# Nanobody variants against Comamonas polyhydroxyalkanoic acid synthase

Target, polyhydroxyalkanoic acid synthase from Comamonas (possibly a single domain): MSQILIERQHALGLPVVRQHAQTWASKASDKFGVQCRYEAGDQQDVLHFEGNGIEGQLHVTETQLRLQAQLGFLAAMFQDQIEAKLNAQFDEMLQAA

Starting nanobody binder, numbered sequentially along the chain: QVQLVESGGGLVQAGDSLTLSCAASGRTFSINASGWFRQHPGKEREFVASILRSNGRTYYADSVKGRFTISRDDVKNMVYLQMNSLKPEDTAVYYCAAILLLDIDGFYFIQLYWGQGTQVTVSS

The two are predicted to dock like this:
């Protein structure tokens, strides 16, 4: 089973990272038909995503961003490239504050 | 745009060997992996084998491991499937696939291009 786990700590707060995560989800959904469902909560948001050979969840809290993704067989062949891209995107997301 | 042409299919007997070839043309520099899929009558295409361009790593379906070998020649833009110890259940149309990892607006998308297919029939 091919899995990507990415964790980041941040000091931006939940409202700021929520906005960035929702923007990230909108781009993924608009470009590739990836199904995204964003569930906002009091202390934690969860973004569910599925499509394009990948599925998983992004958890966002006041201080943490945590991605868990499962890769389908074709996507798993490119796991290193996919993981590097995701890491760069989350670094950028947390810098733009 | 990538065009793929398979060749080498035919009728063989169980236990025989056969080599399939796939010639790629067009934007072949964009291909990130090459593969073979097959389609049995009345069923969906299933994965057979693949090979990464970056490091040559290969992947095989369990049903063909140890019997089939995928290889490629980057100079000729050719991909091969060596099929040994063929069984009647290997009877299918075999499709060459070009597998691209596209970066569009910061997101990866897997795009497949297919050949027209070549029939392999294995009689008992």
């Amino acid at each position: 089973m091919s899995q990507i786990l990415i964790e980041r700590q941040h000091a931006l707060g939940l409202p700021v990272v929520r906005q960035h995560a929702q923007t990230w989800a909108s781009k993924a959904s608009d470009k590739f038909g990836v199904q995204c469902r964003y569930e906002a909560g009091d202390q934690q948001d969860v973004l569910h995503f599925e499509g394009n050979g990948i599925e998983g969840q992004l958890h966002v809290t006041e201080t943490q961003l945590r991605l868990q993704a499962q890769l389908g067989f074709l996507a798993a062949m490119f796991q290193d490239q996919i993981e590097a891209k995701l890491n760069a995107q989350f670094d950028e997301m947390l810098q733009a504050a | 745009q990538v065009q793929l042409v398979e060749s080498g299919g035919g009728l063989v007997q169980a236990g025989d060997s056969l080599t399939l070839s796939c010639a790629a043309s067009g934007r072949t520099f964009s291909i990130n992996a090459s593969g073979w899929f097959r389609q049995h009558p009345g069923k969906e295409r299933e994965f057979v084998a693949s090979i990464l361009r970056s490091n040559g790593r290969t992947y095989y379906a369990d049903s063909v491991k140890g019997r089939f070998t995928i290889s490629r020649d980057d100079v000729k833009n050719m991909v091969y499937l060596q099929m040994n110890s063929l069984k009647p259940e290997d009877t299918a149309v075999y499709y060459c696939a070009a597998i691209l990892l596209l970066d569009i607006d910061g997101f990866y998308f897997i795009q497949l291009y297919w050949g027209q297919g070549t029939q392999v029939t294995v009689s008992s």

All structures and binding effects described here come from computation rather than measurement.

## 1. L101K

Binder Leu101, in CDR3, rests against Phe78 and Gln81 on a target helix. The L101K variant's predicted affinity for the target decreases sharply. No reliable bound arrangement emerges, so the lysine's contacts are unknown. Placing a charge against the Phe78 ring is probably costly, and the starting design remains the template.

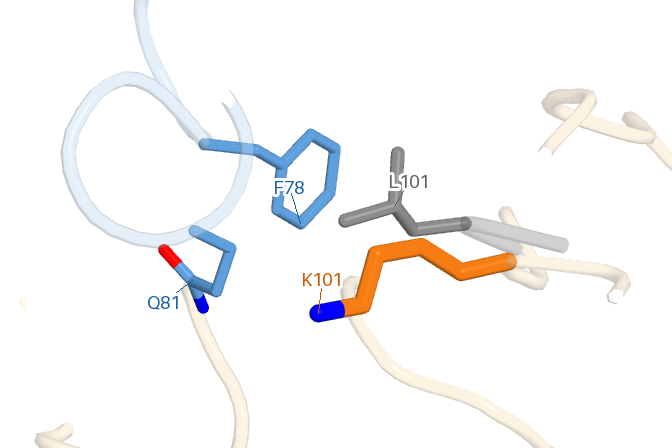
L101K overlaid on the template's pose beside target Phe78 and Gln81, with the old side chain gray, the new one orange and target residues blue. Throughout, dashed lines are the polar contacts of just the one model drawn; some don't hold up in repeat predictions, and the text doesn't count them.

## 2. D103I

Asp103, in CDR3, forms a salt bridge with target Lys85. What D103I produces is weaker predicted binding. Isoleucine still touches Lys85 but cannot pair with its charge. Binder Tyr108 gains a hydrogen bond to the backbone of target Asn52 while losing its packing against Gln81 and Lys85. Nonpolar contact seems a poor substitute for the ion pair, and the change is dropped.

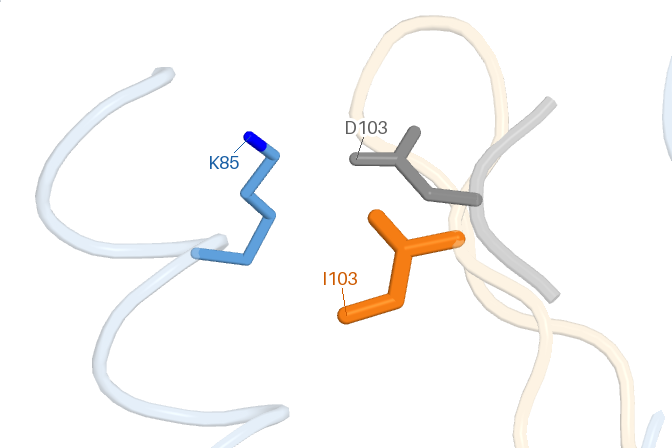
D103I shown with target Lys85.

## 3. N32F

Binder Asn32, in CDR1, lies against target Phe78. The computed effect of N32F on binding, judged against the template, is a reduction. The new ring reaches both Phe78 and Gln81, but binder Leu52 loses its own contact with Phe78. A bulky residue here may crowd the other side chains gathered around that ring. The template is unchanged.

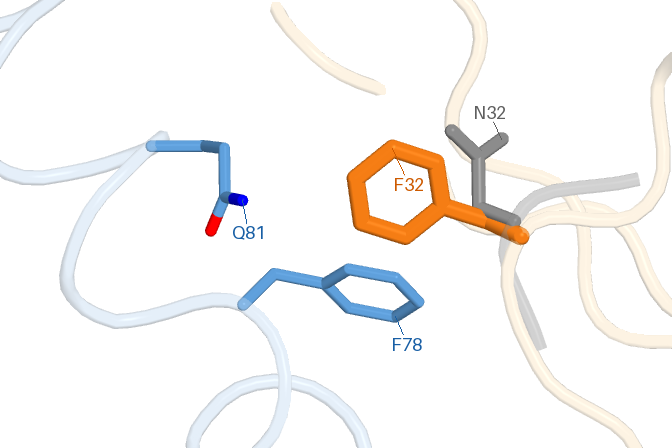
N32F shown with target Phe78 and Gln81.

## 4. Y108K

Tyr108, in CDR3, packs against target Gln81, Ile82 and Lys85, and its backbone hydrogen-bonds to target Asn52. The Y108K variant's predicted affinity is essentially maintained. Lysine keeps the backbone bond and the contacts with Ile82 and Lys85, giving up Gln81. Its long hydrocarbon stem can plausibly stand in for part of the ring. With no clear gain, the change is not adopted.

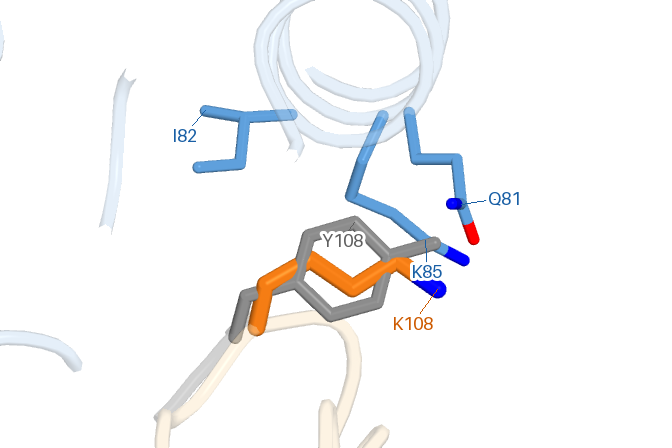
Y108K shown with target Gln81, Ile82 and Lys85.

## 5. N32S

This change replaces binder Asn32, the CDR1 neighbor of target Phe78, with serine. What N32S produces in the model is tighter binding, and the variant becomes the template.

Serine still touches Phe78, while contacts shift elsewhere. Binder Ile99 now reaches target Leu74 and Ala75, and binder Leu102 meets target Phe32. Binder Asp105 stops packing on Lys31, and the backbone bonds from Gly106 to target Gln89 and from Tyr108 to target Asn52 disappear. Taken with N32F, this suggests that a small residue leaves room for CDR3 to settle against the target's nonpolar surface.

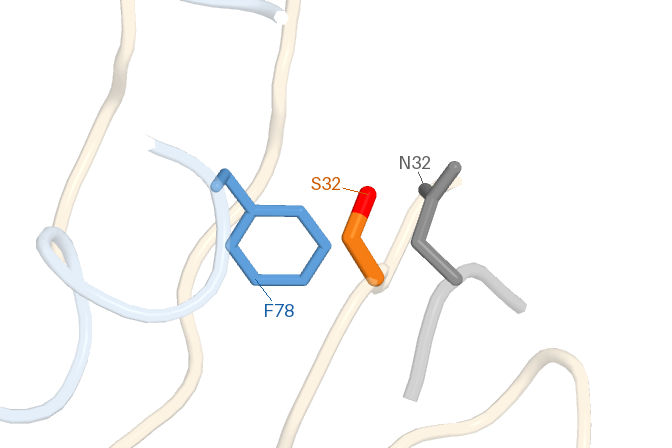
N32S shown with target Phe78.

## 6. A33F

Ala33, in CDR1, sits against target Phe78. The predicted effect of A33F on binding, relative to the new template, is a large reduction. The model finds no convincing placement for this variant. The space beside Phe78 probably accommodates a methyl group but not a phenyl ring, so alanine stays.

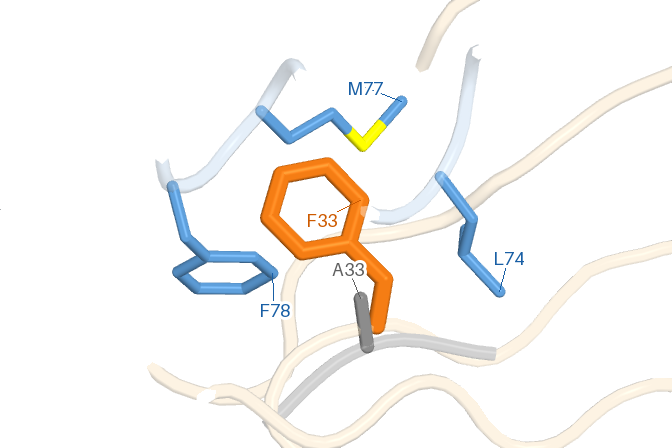
A33F overlaid on the template's pose, with target Leu74, Met77 and Phe78.

## 7. L101T

In the template, binder Leu101 still contacts target Phe78 and Gln81. The L101T variant's computed affinity falls steeply. Threonine keeps Phe78 but no longer reaches Gln81. The backbone bond to target Gln89 passes from binder Tyr108 to Gly106, and binder Phe109 leaves target Ile54. As with lysine, losing leucine's nonpolar shape appears to matter, here perhaps unsettling the rest of CDR3. Leucine is retained.

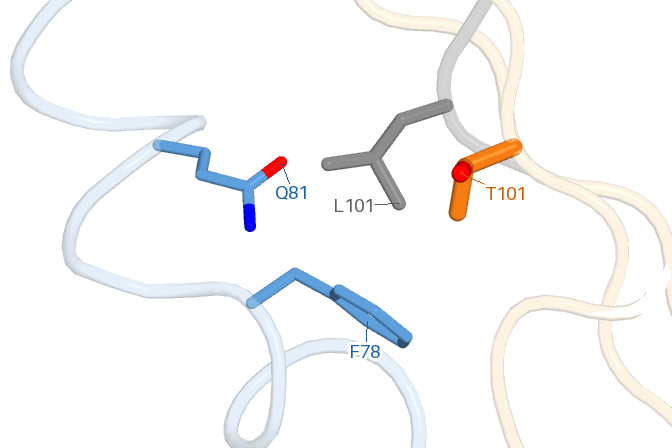
L101T shown with target Phe78 and Gln81.

## 8. F107S

Phe107, in CDR3, nestles among target Trp24, Lys27, Ala28, Lys31, Phe32 and Gln89, all on helices. What F107S produces is weaker modelled binding. Serine only grazes Lys31. Binder Phe109 picks up target Asp30 and Lys31, and Ile110 forms a main-chain bond with Lys31, but Leu102 and Ile104 both leave target Phe32, and Tyr108 loses its bond to Gln89. The rearranged loop apparently cannot make up for the missing ring, and the change is rejected.

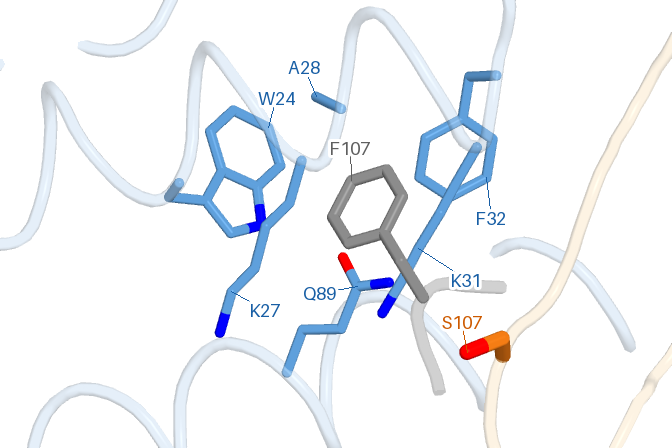
F107S shown with target Trp24, Lys27, Ala28, Lys31, Phe32 and Gln89.

## 9. Q111I

Gln111, in CDR3, touches target Phe32 and hydrogen-bonds to target Asn52. The predicted effect of Q111I on binding, judged against the template, is roughly neutral. Isoleucine preserves the Phe32 contact and loses the hydrogen bond. That bond may be worth little, or a more hydrophobic neighbor for Phe32 may offset its loss. The template keeps glutamine.

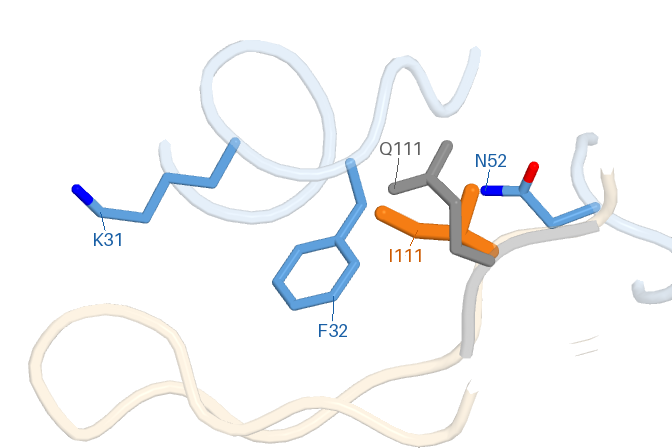
Q111I shown with target Lys31, Phe32 and Asn52.

## 10. L112A

Leu112, late in CDR3, packs against Asn52 in a target loop and also bonds to it through the backbone. The L112A variant's predicted affinity decreases. Alanine makes no consistent contact with the target. Among other rearrangements, binder Ile99 trades target Ala75 for Met77, Tyr59 leaves Met77, and Leu102 leaves target Phe32. Since alanine has the same backbone, the leucine side chain probably helps position that backbone for bonding. The change is discarded.

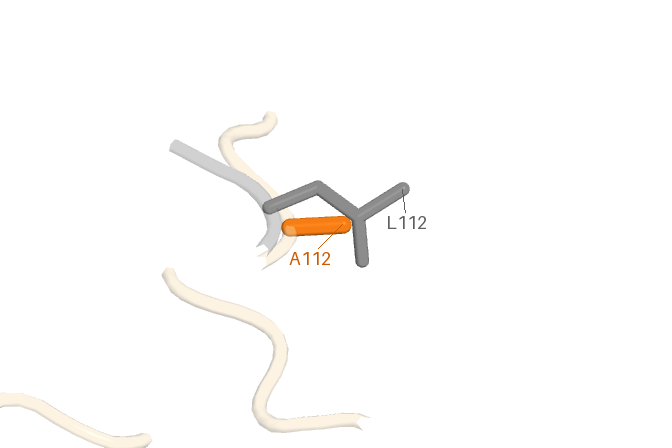
L112A, with the template overlaid on the variant's pose and no target residue near enough to draw.

## 11. Y108E

In the current template, binder Tyr108 lies against target Lys85, and its backbone bonds to Gln89. What Y108E produces is much weaker predicted binding. Glutamate touches Ile82 and Lys85 but forms no salt bridge, and the Gln89 bond is gone. Binder Leu102 loses target Phe32, and Phe109 loses target Val34 and Ile54.

A carboxylate near Ile82 may be costly to strip of water. Lysine, tolerated in the starting design, has a longer stem that could carry its charge clear. Tyrosine stays in the template.

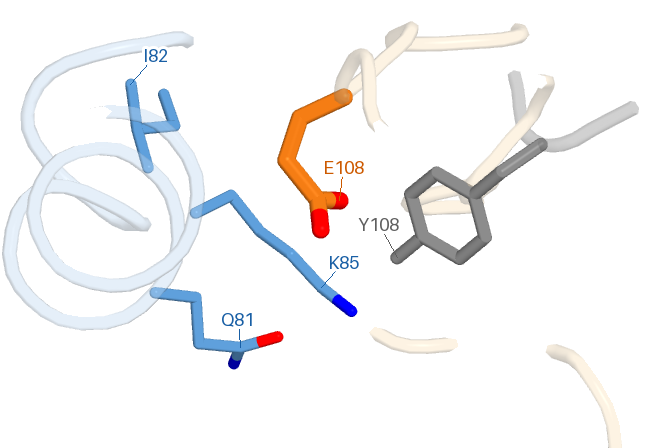
Y108E shown with target Gln81, Ile82 and Lys85, the template overlaid on the variant's pose.

## 12. I99T

Ile99, early in CDR3, contacts target Leu74, Ala75 and Phe78. The computed effect of I99T on binding is a reduction from the template. Of those partners, threonine keeps only Leu74, while binder Ile110 gains Ala75 and stops packing on target Asn52. Threonine is branched like isoleucine, but being shorter and polar it likely covers this hydrophobic patch less well. The change is not kept.

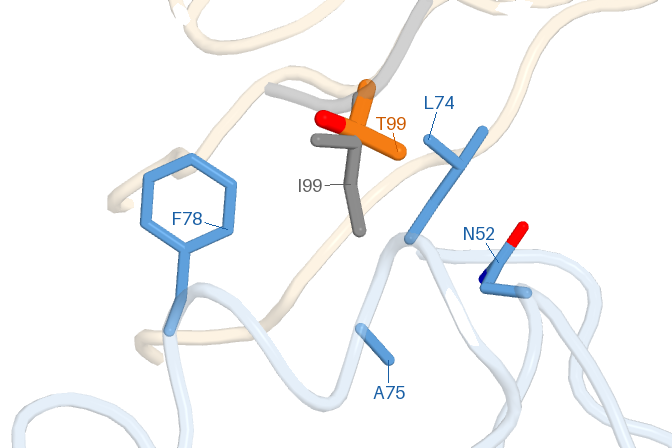
I99T shown with target Asn52, Leu74, Ala75 and Phe78.

## 13. L101S

Serine now replaces binder Leu101, which contacts target Phe78 and Gln81. The L101S variant's predicted affinity drops greatly, and no dependable binding pose is found. Lysine, threonine and serine differ in size and charge, yet all fare badly here. The simplest inference is that this position needs a sizeable nonpolar side chain against Phe78. Leucine remains.

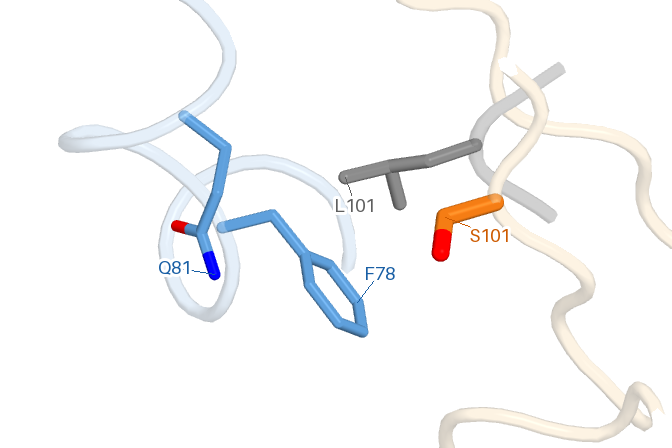
L101S shown with target Phe78 and Gln81.

## 14. L112F

Binder Leu112, which meets target Asn52 through both packing and a backbone bond, becomes phenylalanine. What L112F produces is weaker computed binding. The binder shifts on the target, and the ring lands on Leu74 instead of Asn52. Framework Phe37 loses Leu74, and Ile99 loses Leu74 and Ala75, although new contacts form with target Phe78, Gln81 and Gln89. Since both smaller and larger replacements lose Asn52, leucine's size seems to suit this spot, and it is kept.

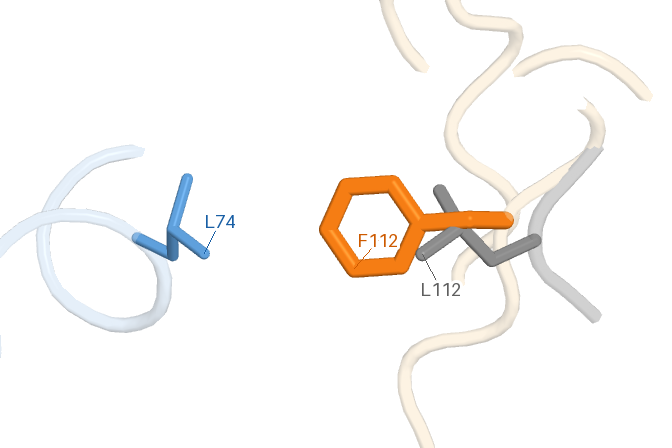
L112F shown with target Leu74, the template overlaid on the variant's pose.

## 15. Y59F

Tyr59, in CDR2, lies against target Met77. The predicted effect of Y59F on binding, compared with the template, is a reduction. Phenylalanine keeps the Met77 contact, and the losses occur in CDR3: Leu102 and Ile104 leave target Phe32, and Phe107 leaves target Gln89. The contacts do not explain why removing this hydroxyl has such effects. Tyrosine is retained.

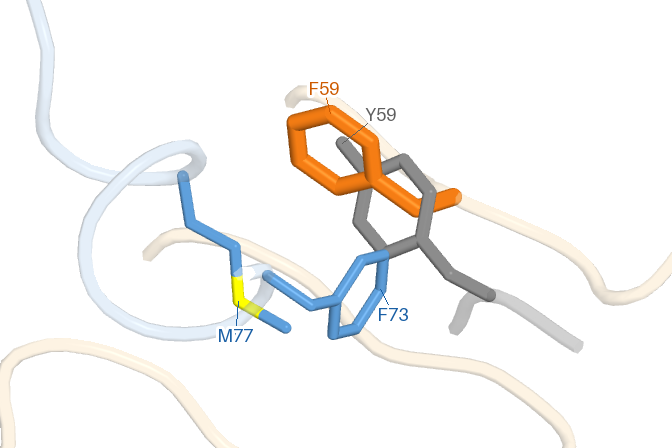
Y59F shown with target Phe73 and Met77.

## 16. L52S

Binder Leu52, in CDR2, covers target Met77 and Phe78. The L52S variant's modelled affinity decreases. Serine has no lasting contact with the target, and the pose moves. Binder Phe37 and Ile99 lose target Leu74, and Tyr59 loses Met77, while Ile99 gains Met77 and new contacts appear at target Gln81 and Gln89. Leucine probably helps seat the binder on this nonpolar helix face, and the template keeps it.

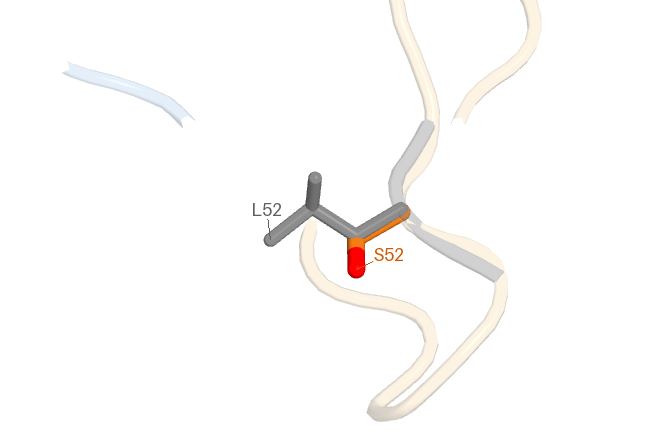
L52S, with the template overlaid on the variant's pose and no target residue within drawing range.

## 17. Y108F

This change removes the hydroxyl from binder Tyr108, which rests on target Lys85 and bonds to Gln89 through its backbone. What Y108F produces is much tighter predicted binding, and the variant becomes the template.

Phenylalanine preserves both interactions and adds packing against target Ile82. Without a hydroxyl to keep hydrated, the ring can probably lie closer to Ile82 and the hydrocarbon stem of Lys85. A preference for nonpolar contact also fits the tolerance of long-stemmed lysine and the penalty for glutamate, although contact with Ile82 is not sufficient, since both make it.

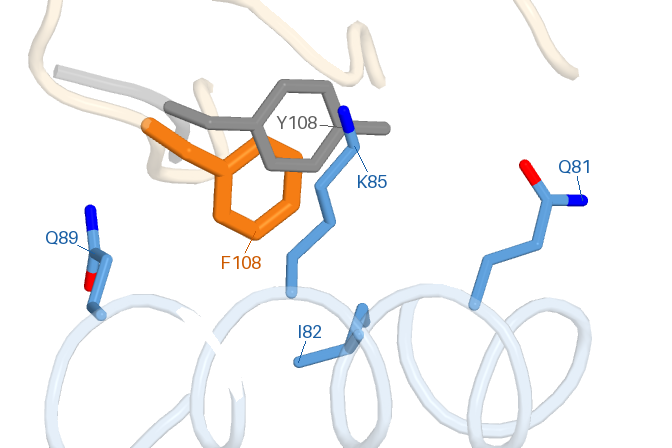
Y108F shown with target Gln81, Ile82, Lys85 and Gln89.

## Final design and target preferences

The best design is N32S+Y108F, which has a confidently modelled interface and is predicted to bind much more tightly than the starting nanobody.

Final sequence: QVQLVESGGGLVQAGDSLTLSCAASGRTFSISASGWFRQHPGKEREFVASILRSNGRTYYADSVKGRFTISRDDVKNMVYLQMNSLKPEDTAVYYCAAILLLDIDGFFFIQLYWGQGTQVTVSS

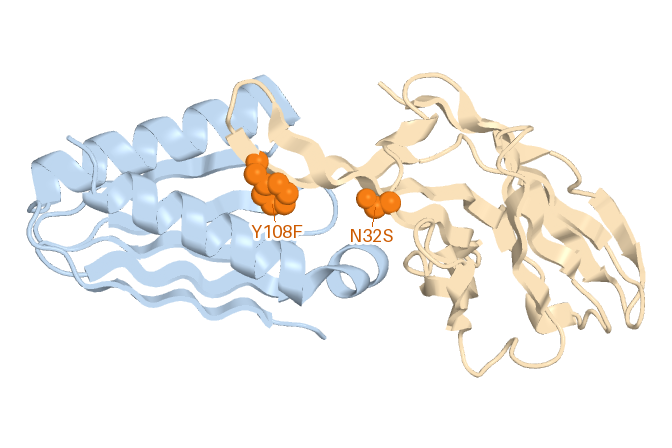
The final complex, with the target pale blue, the binder pale orange and the side chains changed by N32S+Y108F as orange spheres.

The predictions favor close nonpolar coverage of the target helix bearing Leu74, Met77 and Phe78. Binder Leu52, Ile99 and especially Leu101 supply it, and polar replacements weaken predicted binding at each. Beside Phe78, the model prefers small residues in CDR1, namely Ser32 and Ala33, and disfavors phenylalanine at either position.

Further along CDR3, the predictions favor aromatic rings: Phe107 against target Trp24 and Phe32, and Phe108 against Ile82 and Lys85. Binder Leu102, Ile104, Phe109 and Ile110 add hydrophobic contacts but were not varied. Leu112 is preferred beside target Asn52, whereas position 111 accepts glutamine or isoleucine. Tyr59 is favored over phenylalanine, as is Asp103 over isoleucine in the starting design, so removing polar groups is not a general route to better predicted binding.

The changes the predictions most strongly disfavor are polar or charged residues at binder position 101, a bulky ring at 33 and glutamate at 108.